# A nanobody against a putative secreted protein from Sagittula

A binder that covers a mixed surface must bury its nonpolar side chains while finding partners for the polar groups it takes out of water. The site on this target, a putative secreted protein from Sagittula, posed that problem: its short helical stretches and connecting loop set hydrophobic residues beside glutamines and a glutamate. All structures and outcomes described here came from computational prediction, and none was measured in an experiment.

Target sequence: MRQAWILTLVIPALAACQPVPDARDPAPVCAAGQFAGLVGQPVAEAAVVPEPKRIIRPGDMITEDYRLDRTNVYLDAQDVITTLKCG

Starting nanobody: QVQLQESGGGLVQSGGSLRLSCAASRNIGDFPLIGWYRQAPGNQRELVASIFRSGKTYYVDSVKGRFTISRDIAENTVYLQMNSLNPEDTAVYYCKGLELRSGRLKSYWGKGTQVTVSS

In silico complex, binder last:
Amino acid sequence: MRQAWILTLVIPALAACQPVPDARDPAPVCAAGQFAGLVGQPVAEAAVVPEPKRIIRPGDMITEDYRLDRTNVYLDAQDVITTLKCG
Amino acid sequence: QVQLQESGGGLVQSGGSLRLSCAASRNIGDFPLIGWYRQAPGNQRELVASIFRSGKTYYVDSVKGRFTISRDIAENTVYLQMNSLNPEDTAVYYCKGLELRSGRLKSYWGKGTQVTVSS
Repeated sequence: MRQAWILTLVIPALAACQPVPDARDPAPVCAAGQFAGLVGQPVAEAAVVPEPKRIIRPGDMITEDYRLDRTNVYLDAQDVITTLKCG
Repeated sequence: QVQLQESGGGLVQSGGSLRLSCAASRNIGDFPLIGWYRQAPGNQRELVASIFRSGKTYYVDSVKGRFTISRDIAENTVYLQMNSLNPEDTAVYYCKGLELRSGRLKSYWGKGTQVTVSS
């Protein structure tokens, strides 16, 4: 006979297997990766990028308070999106 | 896969009006952005108007006051009402949708509808 039980209490362990969303994943909190498809598009489409974000044009002064959750959307002189980066 | 189908294009005299429709195969209420682009012969495709998930709209300067973008979420359709048309509005008009799926932004285009404005 087997056994057999047993029971297998194994079951309880599964109840605790929730990934804690403590993955304050620096990259996932910043939307640069998710919205990389905006490169080459006009600045108007940057409105789909979630906050916090900032739009950076050539020559703009940028604060040095590097924030991993903020998405920086860089433009060229024609207001076309060139790069998205966290910071 | 999202499918977008434009309709409502045609020939119209200068000063006239047309209403374009873009029917989507998926719930447009979930799209961060749906909009209209146009491409005249010899030119690159350019943005005309956008409507965001929030309902806010955007227009390029050349069409402000003449064109109105709107949507009917229940019918899964986005519209572009074009008034006071002039020959410079002649182009193929394309519907574009942005979808955020599986952590990546993806764009979809319709096949386009011809708008011709005669003088």

Residues are numbered sequentially along each chain, not by an antibody scheme. In the starting model, the binder's Pro32 and Leu33 (CDR1) and Phe52 and Tyr58 (CDR2) covered the target helix from Ala44 to Val48, while framework Leu47 rested on the target's Pro42. Framework Tyr37 and CDR3 Lys96 engaged the target's Glu45, and CDR3 Leu105 lay along the target's Gln34, Phe35 and Leu38.

## Step 1: L100H/G103Q

The swaps L100H/G103Q were expected to hurt. In CDR3, Leu100 had grazed the target's Gln34 and Phe35, and Gly103 had grazed Gln34. The variant could not be placed reliably, so no new contacts explained the loss, and the starting design was kept.

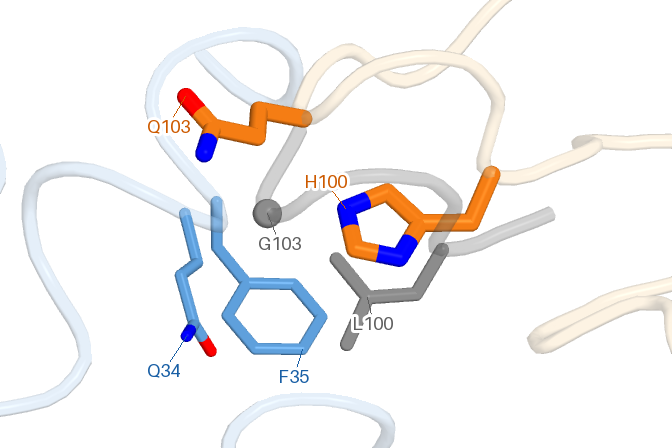
L100H/G103Q near the target's Gln34 and Phe35, with old side chains gray, new ones orange and target residues blue. Each close-up shows one of several predicted models, with close polar atoms joined by dashes; the text counts only contacts that most of the models share.

## Step 2: F52W/G103T

With F52W/G103T, the modelled interaction got weaker. The binder's Phe52 had packed against the target's Ala47 and Val48, where a larger indole may have fitted poorly. The new pose was uncertain, however, and the threonine could also have been responsible.

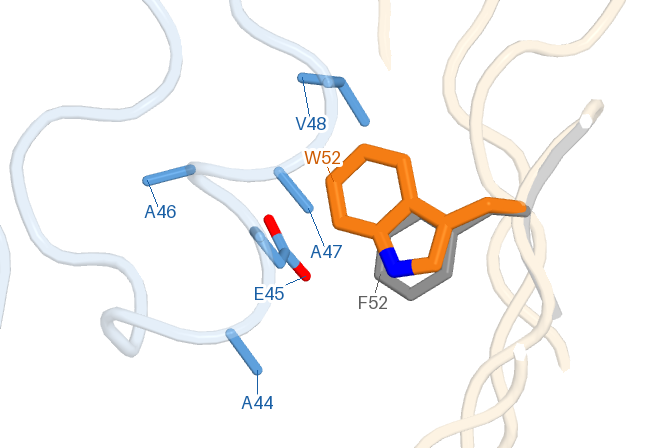
F52W laid onto the earlier pose, beside the target's Ala44 to Val48.

## Step 3: R101V

R101V left the modelled interaction about the same and was not kept. Neither arginine nor valine at this CDR3 position made steady contact with the target. The binder's Arg104 gained a hydrogen bond to the backbone of the target's Gly33, without evident benefit.

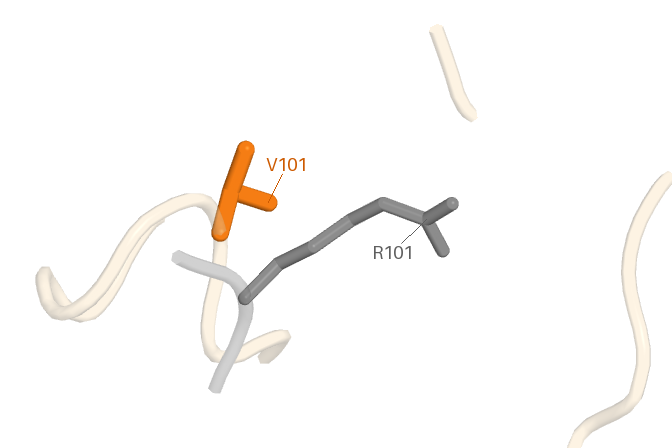
R101V, with no target residue close enough to be drawn.

## Step 4: L100V/G103Y

L100V/G103Y was expected to hurt. It shortened the binder's leucine near the target's Phe35 and put a ring where glycine had brushed the target's Gln34. No dependable pose emerged, leaving the cause open.

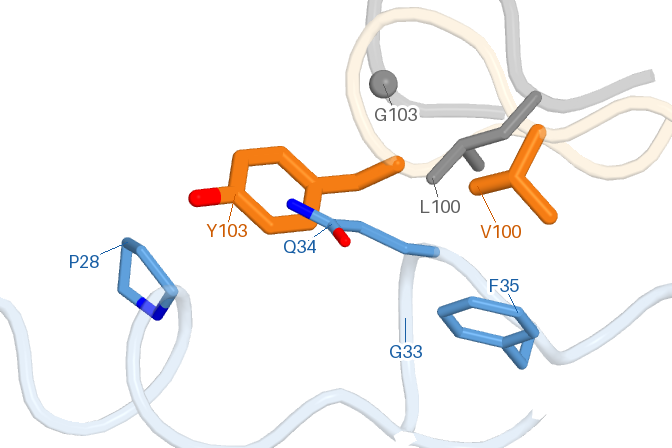
L100V/G103Y laid onto the earlier pose, near the target's Gly33, Gln34 and Phe35.

## Step 5: R104I/S107I

After R104I/S107I, the modelled interaction got much stronger, and this became the best design so far. In CDR3, Ile104 only skimmed the target's Gly33 and Gln34, much as arginine had skimmed Gln34. Ile107 packed on the target's Gln41, where serine had made no steady contact. Covering the glutamine's methylene groups plausibly helped, although the two swaps were not tested separately here.

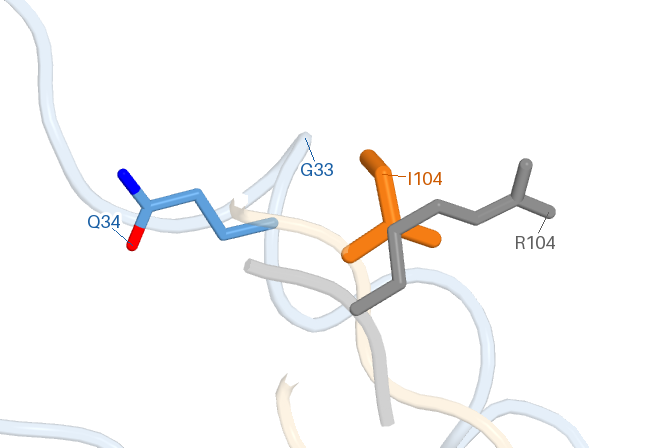
R104I beside the target's Gly33 and Gln34.

## Step 6: E99R/L105I

E99R/L105I weakened the modelled interaction and was dropped. Binder position 99 stayed clear of the target. Ile105 kept leucine's backbone hydrogen bond with the target's Gln34 and its packing on Phe35, but lost Leu38. Branching nearer the backbone may have shortened its reach, though the charge reversal could also have mattered.

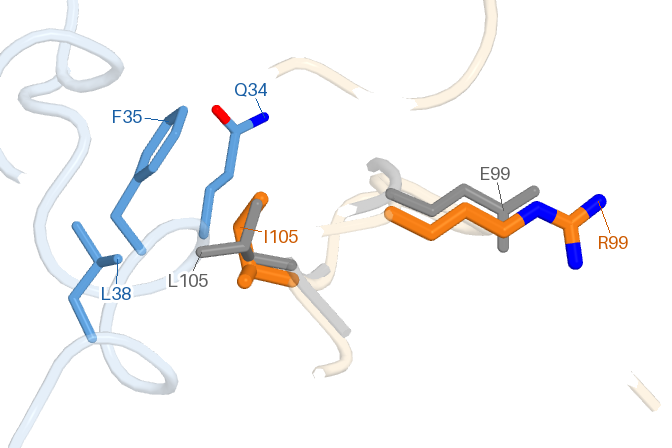
E99R/L105I with the target's Gln34, Phe35 and Leu38.

## Step 7: L98R/I107D

L98R/I107D was expected to hurt badly. The binder's Leu98 had packed on the target's Val48, and Ile107 on its Gln41. The variant had no trustworthy pose, but both swaps put charges at nonpolar contacts, where shedding their water would probably be costly.

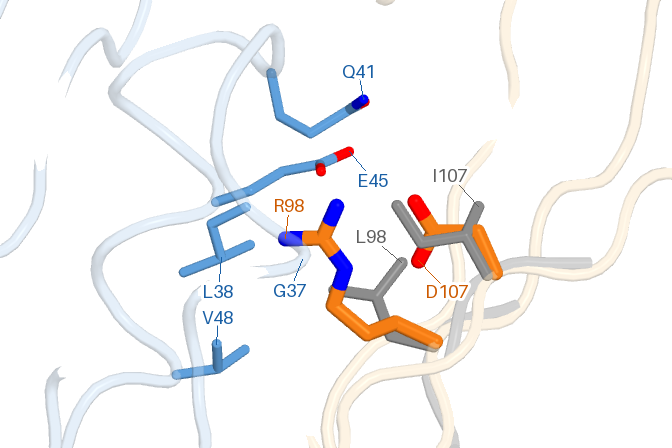
L98R/I107D laid onto the earlier pose, near the target's Leu38, Gln41, Glu45 and Val48.

## Step 8: G103L/I104Y

G103L/I104Y made little difference to the modelled interaction and was not adopted. Both new side chains touched the target only lightly, around Gln34. The binder's Leu100 gained packing on that glutamine, and Arg101 and Ser102 gained backbone hydrogen bonds to it, with no net advantage. Glycine was evidently not essential at position 103 in this design.

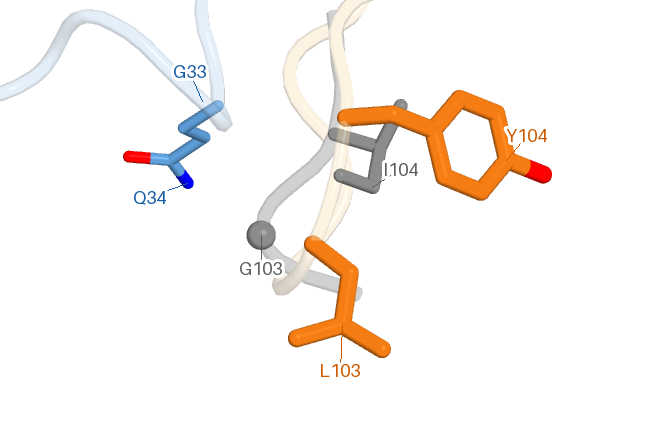
G103L/I104Y beside the target's Gly33 and Gln34.

## Step 9: K106Q

K106Q was expected to help, and it joined the best design so far. Neither lysine nor glutamine at this CDR3 position steadily touched the target, so contacts did not explain the gain. Removing a positive charge may have acted indirectly on the loop.

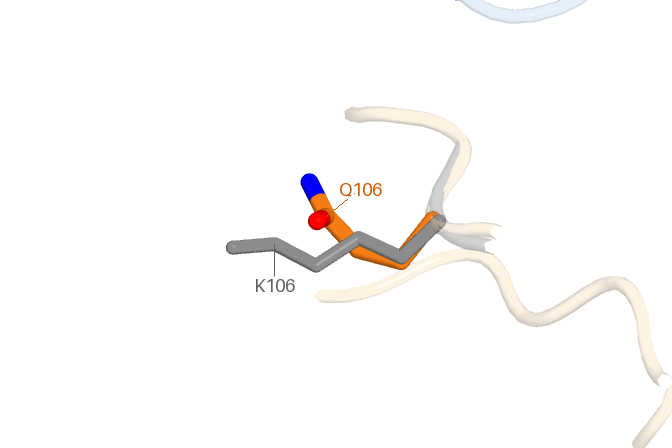
K106Q, with no target residue close enough to be drawn.

## Step 10: L33N/G103K

The modelled interaction held about level with L33N/G103K, which was set aside. The binder's Asn33 only brushed the target's Glu45 and Val48, where leucine had packed, and Lys103 grazed the target's Gln34 as glycine had. The binder's Leu98 gained packing on Glu45, perhaps compensating.

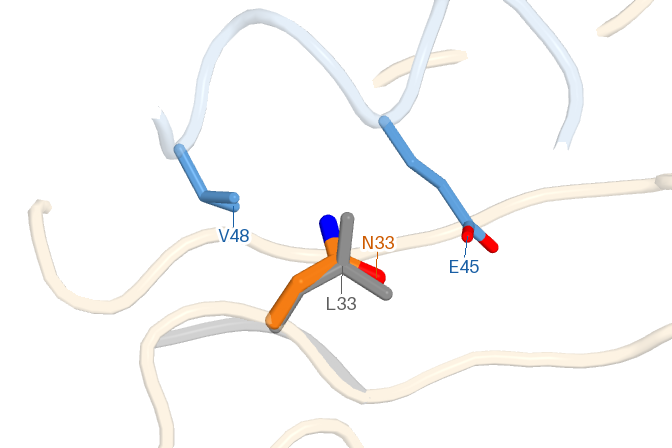
L33N beside the target's Glu45 and Val48.

## Step 11: E99R/I107H

With E99R/I107H, the modelled interaction got much weaker. The binder's His107 still packed on the target's Gln41 and added a hydrogen bond to the Gly37 backbone, while Arg99 made no steady contact. The contacts did not account for the loss. Histidine may have been costlier to bury than isoleucine, but E99R had now appeared in two weaker variants.

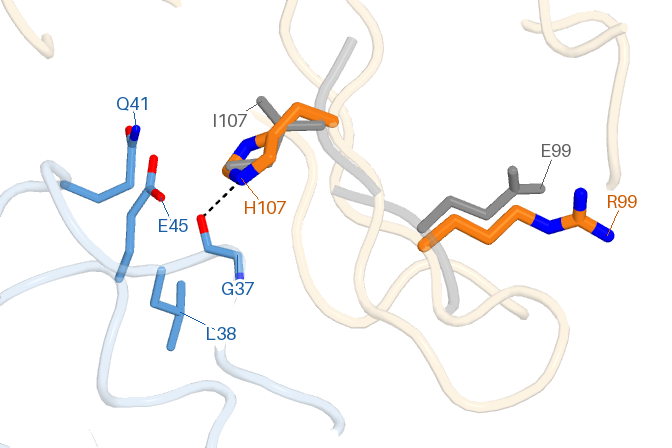
E99R/I107H with the target's Gly37, Leu38, Gln41 and Glu45.

## Step 12: E99L/R101V

E99L/R101V strengthened the modelled interaction and gave a new best design so far. Neither position held a steady target contact before or after, but the binder's Gly103 gained a backbone hydrogen bond to the target's Gln34, suggesting that CDR3 had settled differently. R101V alone had been neutral in the starting design, which hinted at a role for Leu99 or for the combination.

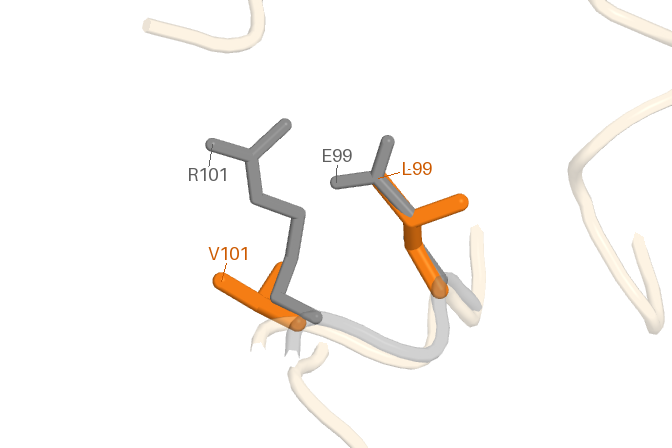
E99L/R101V, with no target residue close enough to be drawn.

## Step 13: P32L/R53A

P32L/R53A was expected neither to help nor to hurt, and was not retained. The binder's Leu32 kept proline's contact with the target's Val48 and also reached Phe35, while position 53 in CDR2 stayed out of contact. The binder's Leu105 added packing on the target's Gly37. More contact again brought no predicted gain.

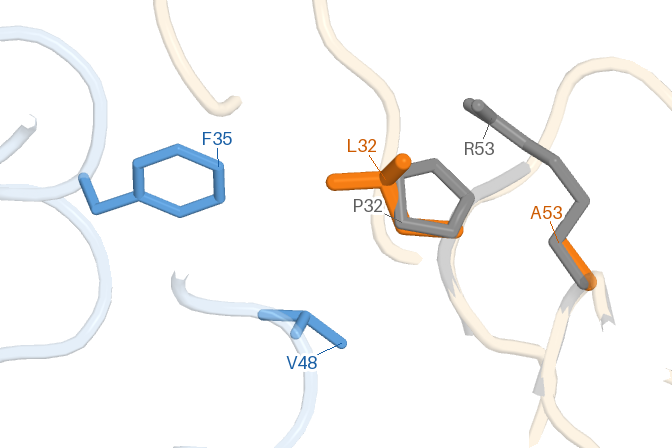
P32L/R53A with the target's Phe35 and Val48.

## Step 14: K96L/G103Y

K96L/G103Y was expected to hurt severely, and its pose was unreliable. The binder's Lys96 had formed a salt bridge with the target's Glu45 and a hydrogen bond with Gln41, and leucine could supply neither. That was a likely cause, although tyrosine may also have disturbed the backbone bond from binder position 103 to the target's Gln34.

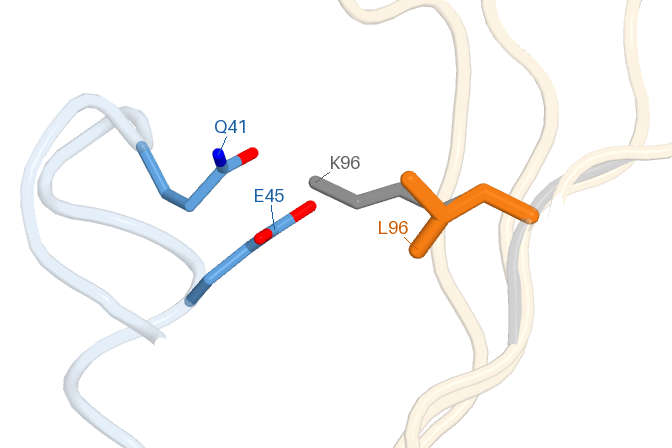
K96L laid onto the earlier pose, beside the target's Gln41 and Glu45.

## Step 15: Y58R/L100V

The modelled interaction got far weaker with Y58R/L100V. The binder's Arg58 lost tyrosine's packing on the target's Ala44, and Val100 only brushed the target's Gln34, whereas leucine had by now packed on Phe35. The binder's Leu47 also left the target's Pro42. Losing nonpolar cover at both ends of the site apparently outweighed new packing between the binder's Lys96 and the target's Glu45.

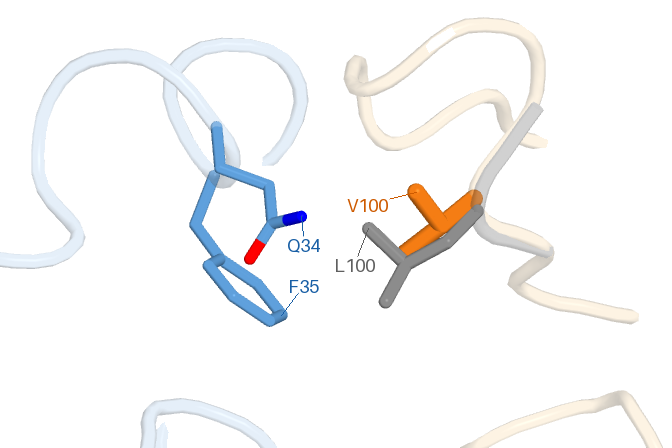
L100V beside the target's Gln34 and Phe35.

## Step 16: I104L/L105M

I104L/L105M was expected to hurt. The binder's Leu104 skimmed the target's Gly33 and Gln34 as before. Met105 kept the backbone bond to Gln34 and the packing on Phe35, but missed the target's Leu38, and the binder's Gly103 lost its hydrogen bond. Since Ile105 had also missed Leu38, leucine's particular shape seemed to matter.

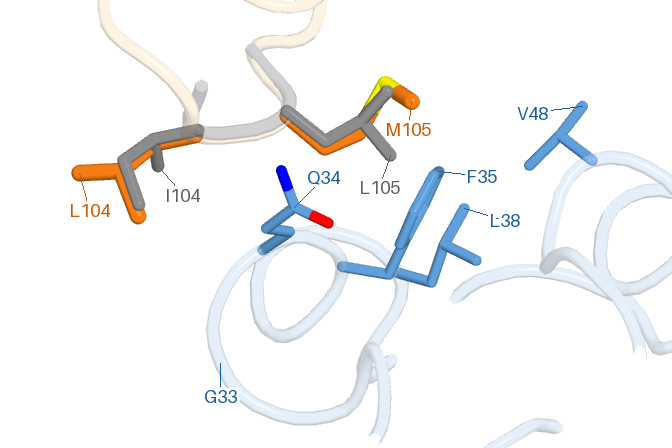
I104L/L105M with the target's Gly33, Gln34, Phe35 and Leu38.

## Step 17: F52I/I107S

F52I/I107S made the modelled interaction weaker. The binder's Ile52 packed on the target's Ala47 but lost phenylalanine's contact with Val48, and the restored Ser107 gave up the target's Gln41. Either loss of packing could have contributed.

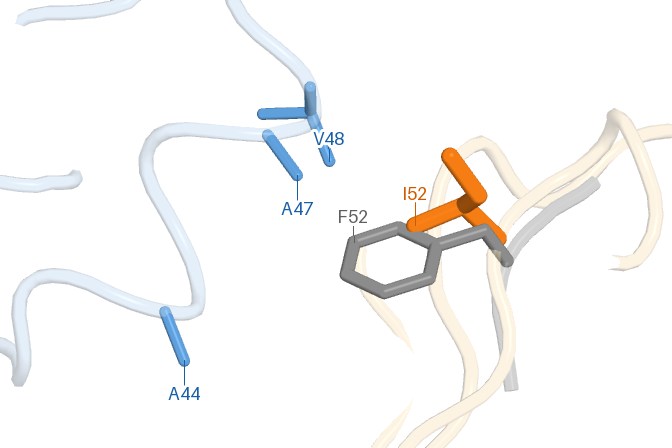
F52I beside the target's Ala44, Ala47 and Val48.

## Step 18: L33K/I107K

L33K/I107K was expected to do substantial harm, and no credible pose was found. The binder's Leu33 had packed on the target's Glu45 and Val48, and Ile107 on Gln41. Neutral Asn33 had been tolerated, so burying a charge at either position seemed a likelier problem than losing Leu33 itself.

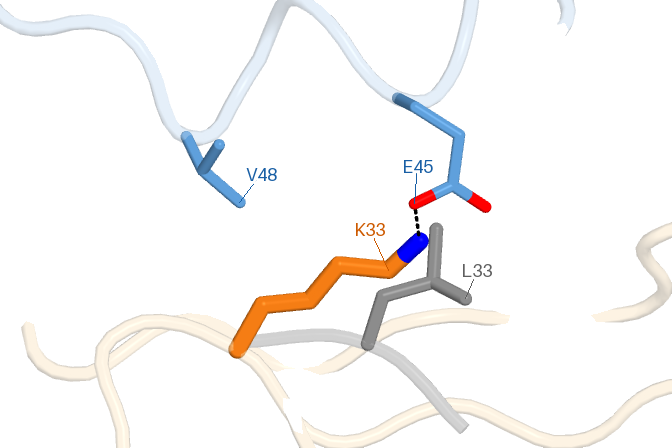
L33K laid onto the earlier pose, beside the target's Glu45 and Val48.

## The final design

The best design overall came from step 12 and carried E99L/R101V/R104I/K106Q/S107I, all in CDR3. Its modelled interaction was much stronger than that of the starting nanobody, and its interface was predicted with confidence.

Final nanobody: QVQLQESGGGLVQSGGSLRLSCAASRNIGDFPLIGWYRQAPGNQRELVASIFRSGKTYYVDSVKGRFTISRDIAENTVYLQMNSLNPEDTAVYYCKGLLLVSGILQIYWGKGTQVTVSS

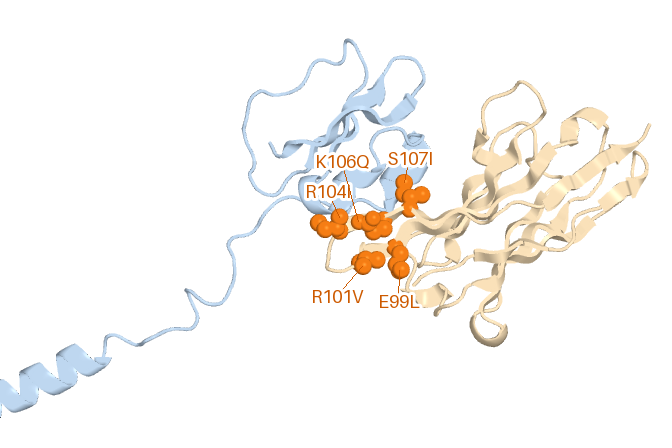
The final complex, with the target pale blue, the binder pale orange and the side chains that differ from the start as orange spheres.

## What the target wants from a binder

The predictions favored a polar anchor amid fitted nonpolar contacts. The binder's Lys96 paired with the target's Glu45 and Gln41, and its Tyr37 also hydrogen-bonded to Glu45. The binder's Pro32, Leu33, Phe52 and Leu98 covered the target's Val48, while Tyr58 covered Ala44 and Leu47 covered Pro42. Along CDR3, the preferred side chains were aliphatic: Leu100 on the target's Phe35, Leu105 on Phe35 and Leu38, and Ile107 on Gln41. The backbone at binder positions 103 and 105 held the target's Gln34.

Away from close contact, the predictions favored uncharged residues at binder positions 99, 101, 104 and 106, while positions 32, 33 and 103 tolerated some variation. They argued against removing Lys96, reshaping Phe52, Leu100 or Leu105, putting polar residues at 107, and placing charges on the nonpolar contacts. Most of these preferences were inferred from paired swaps, and added contacts alone did not ensure stronger predicted binding.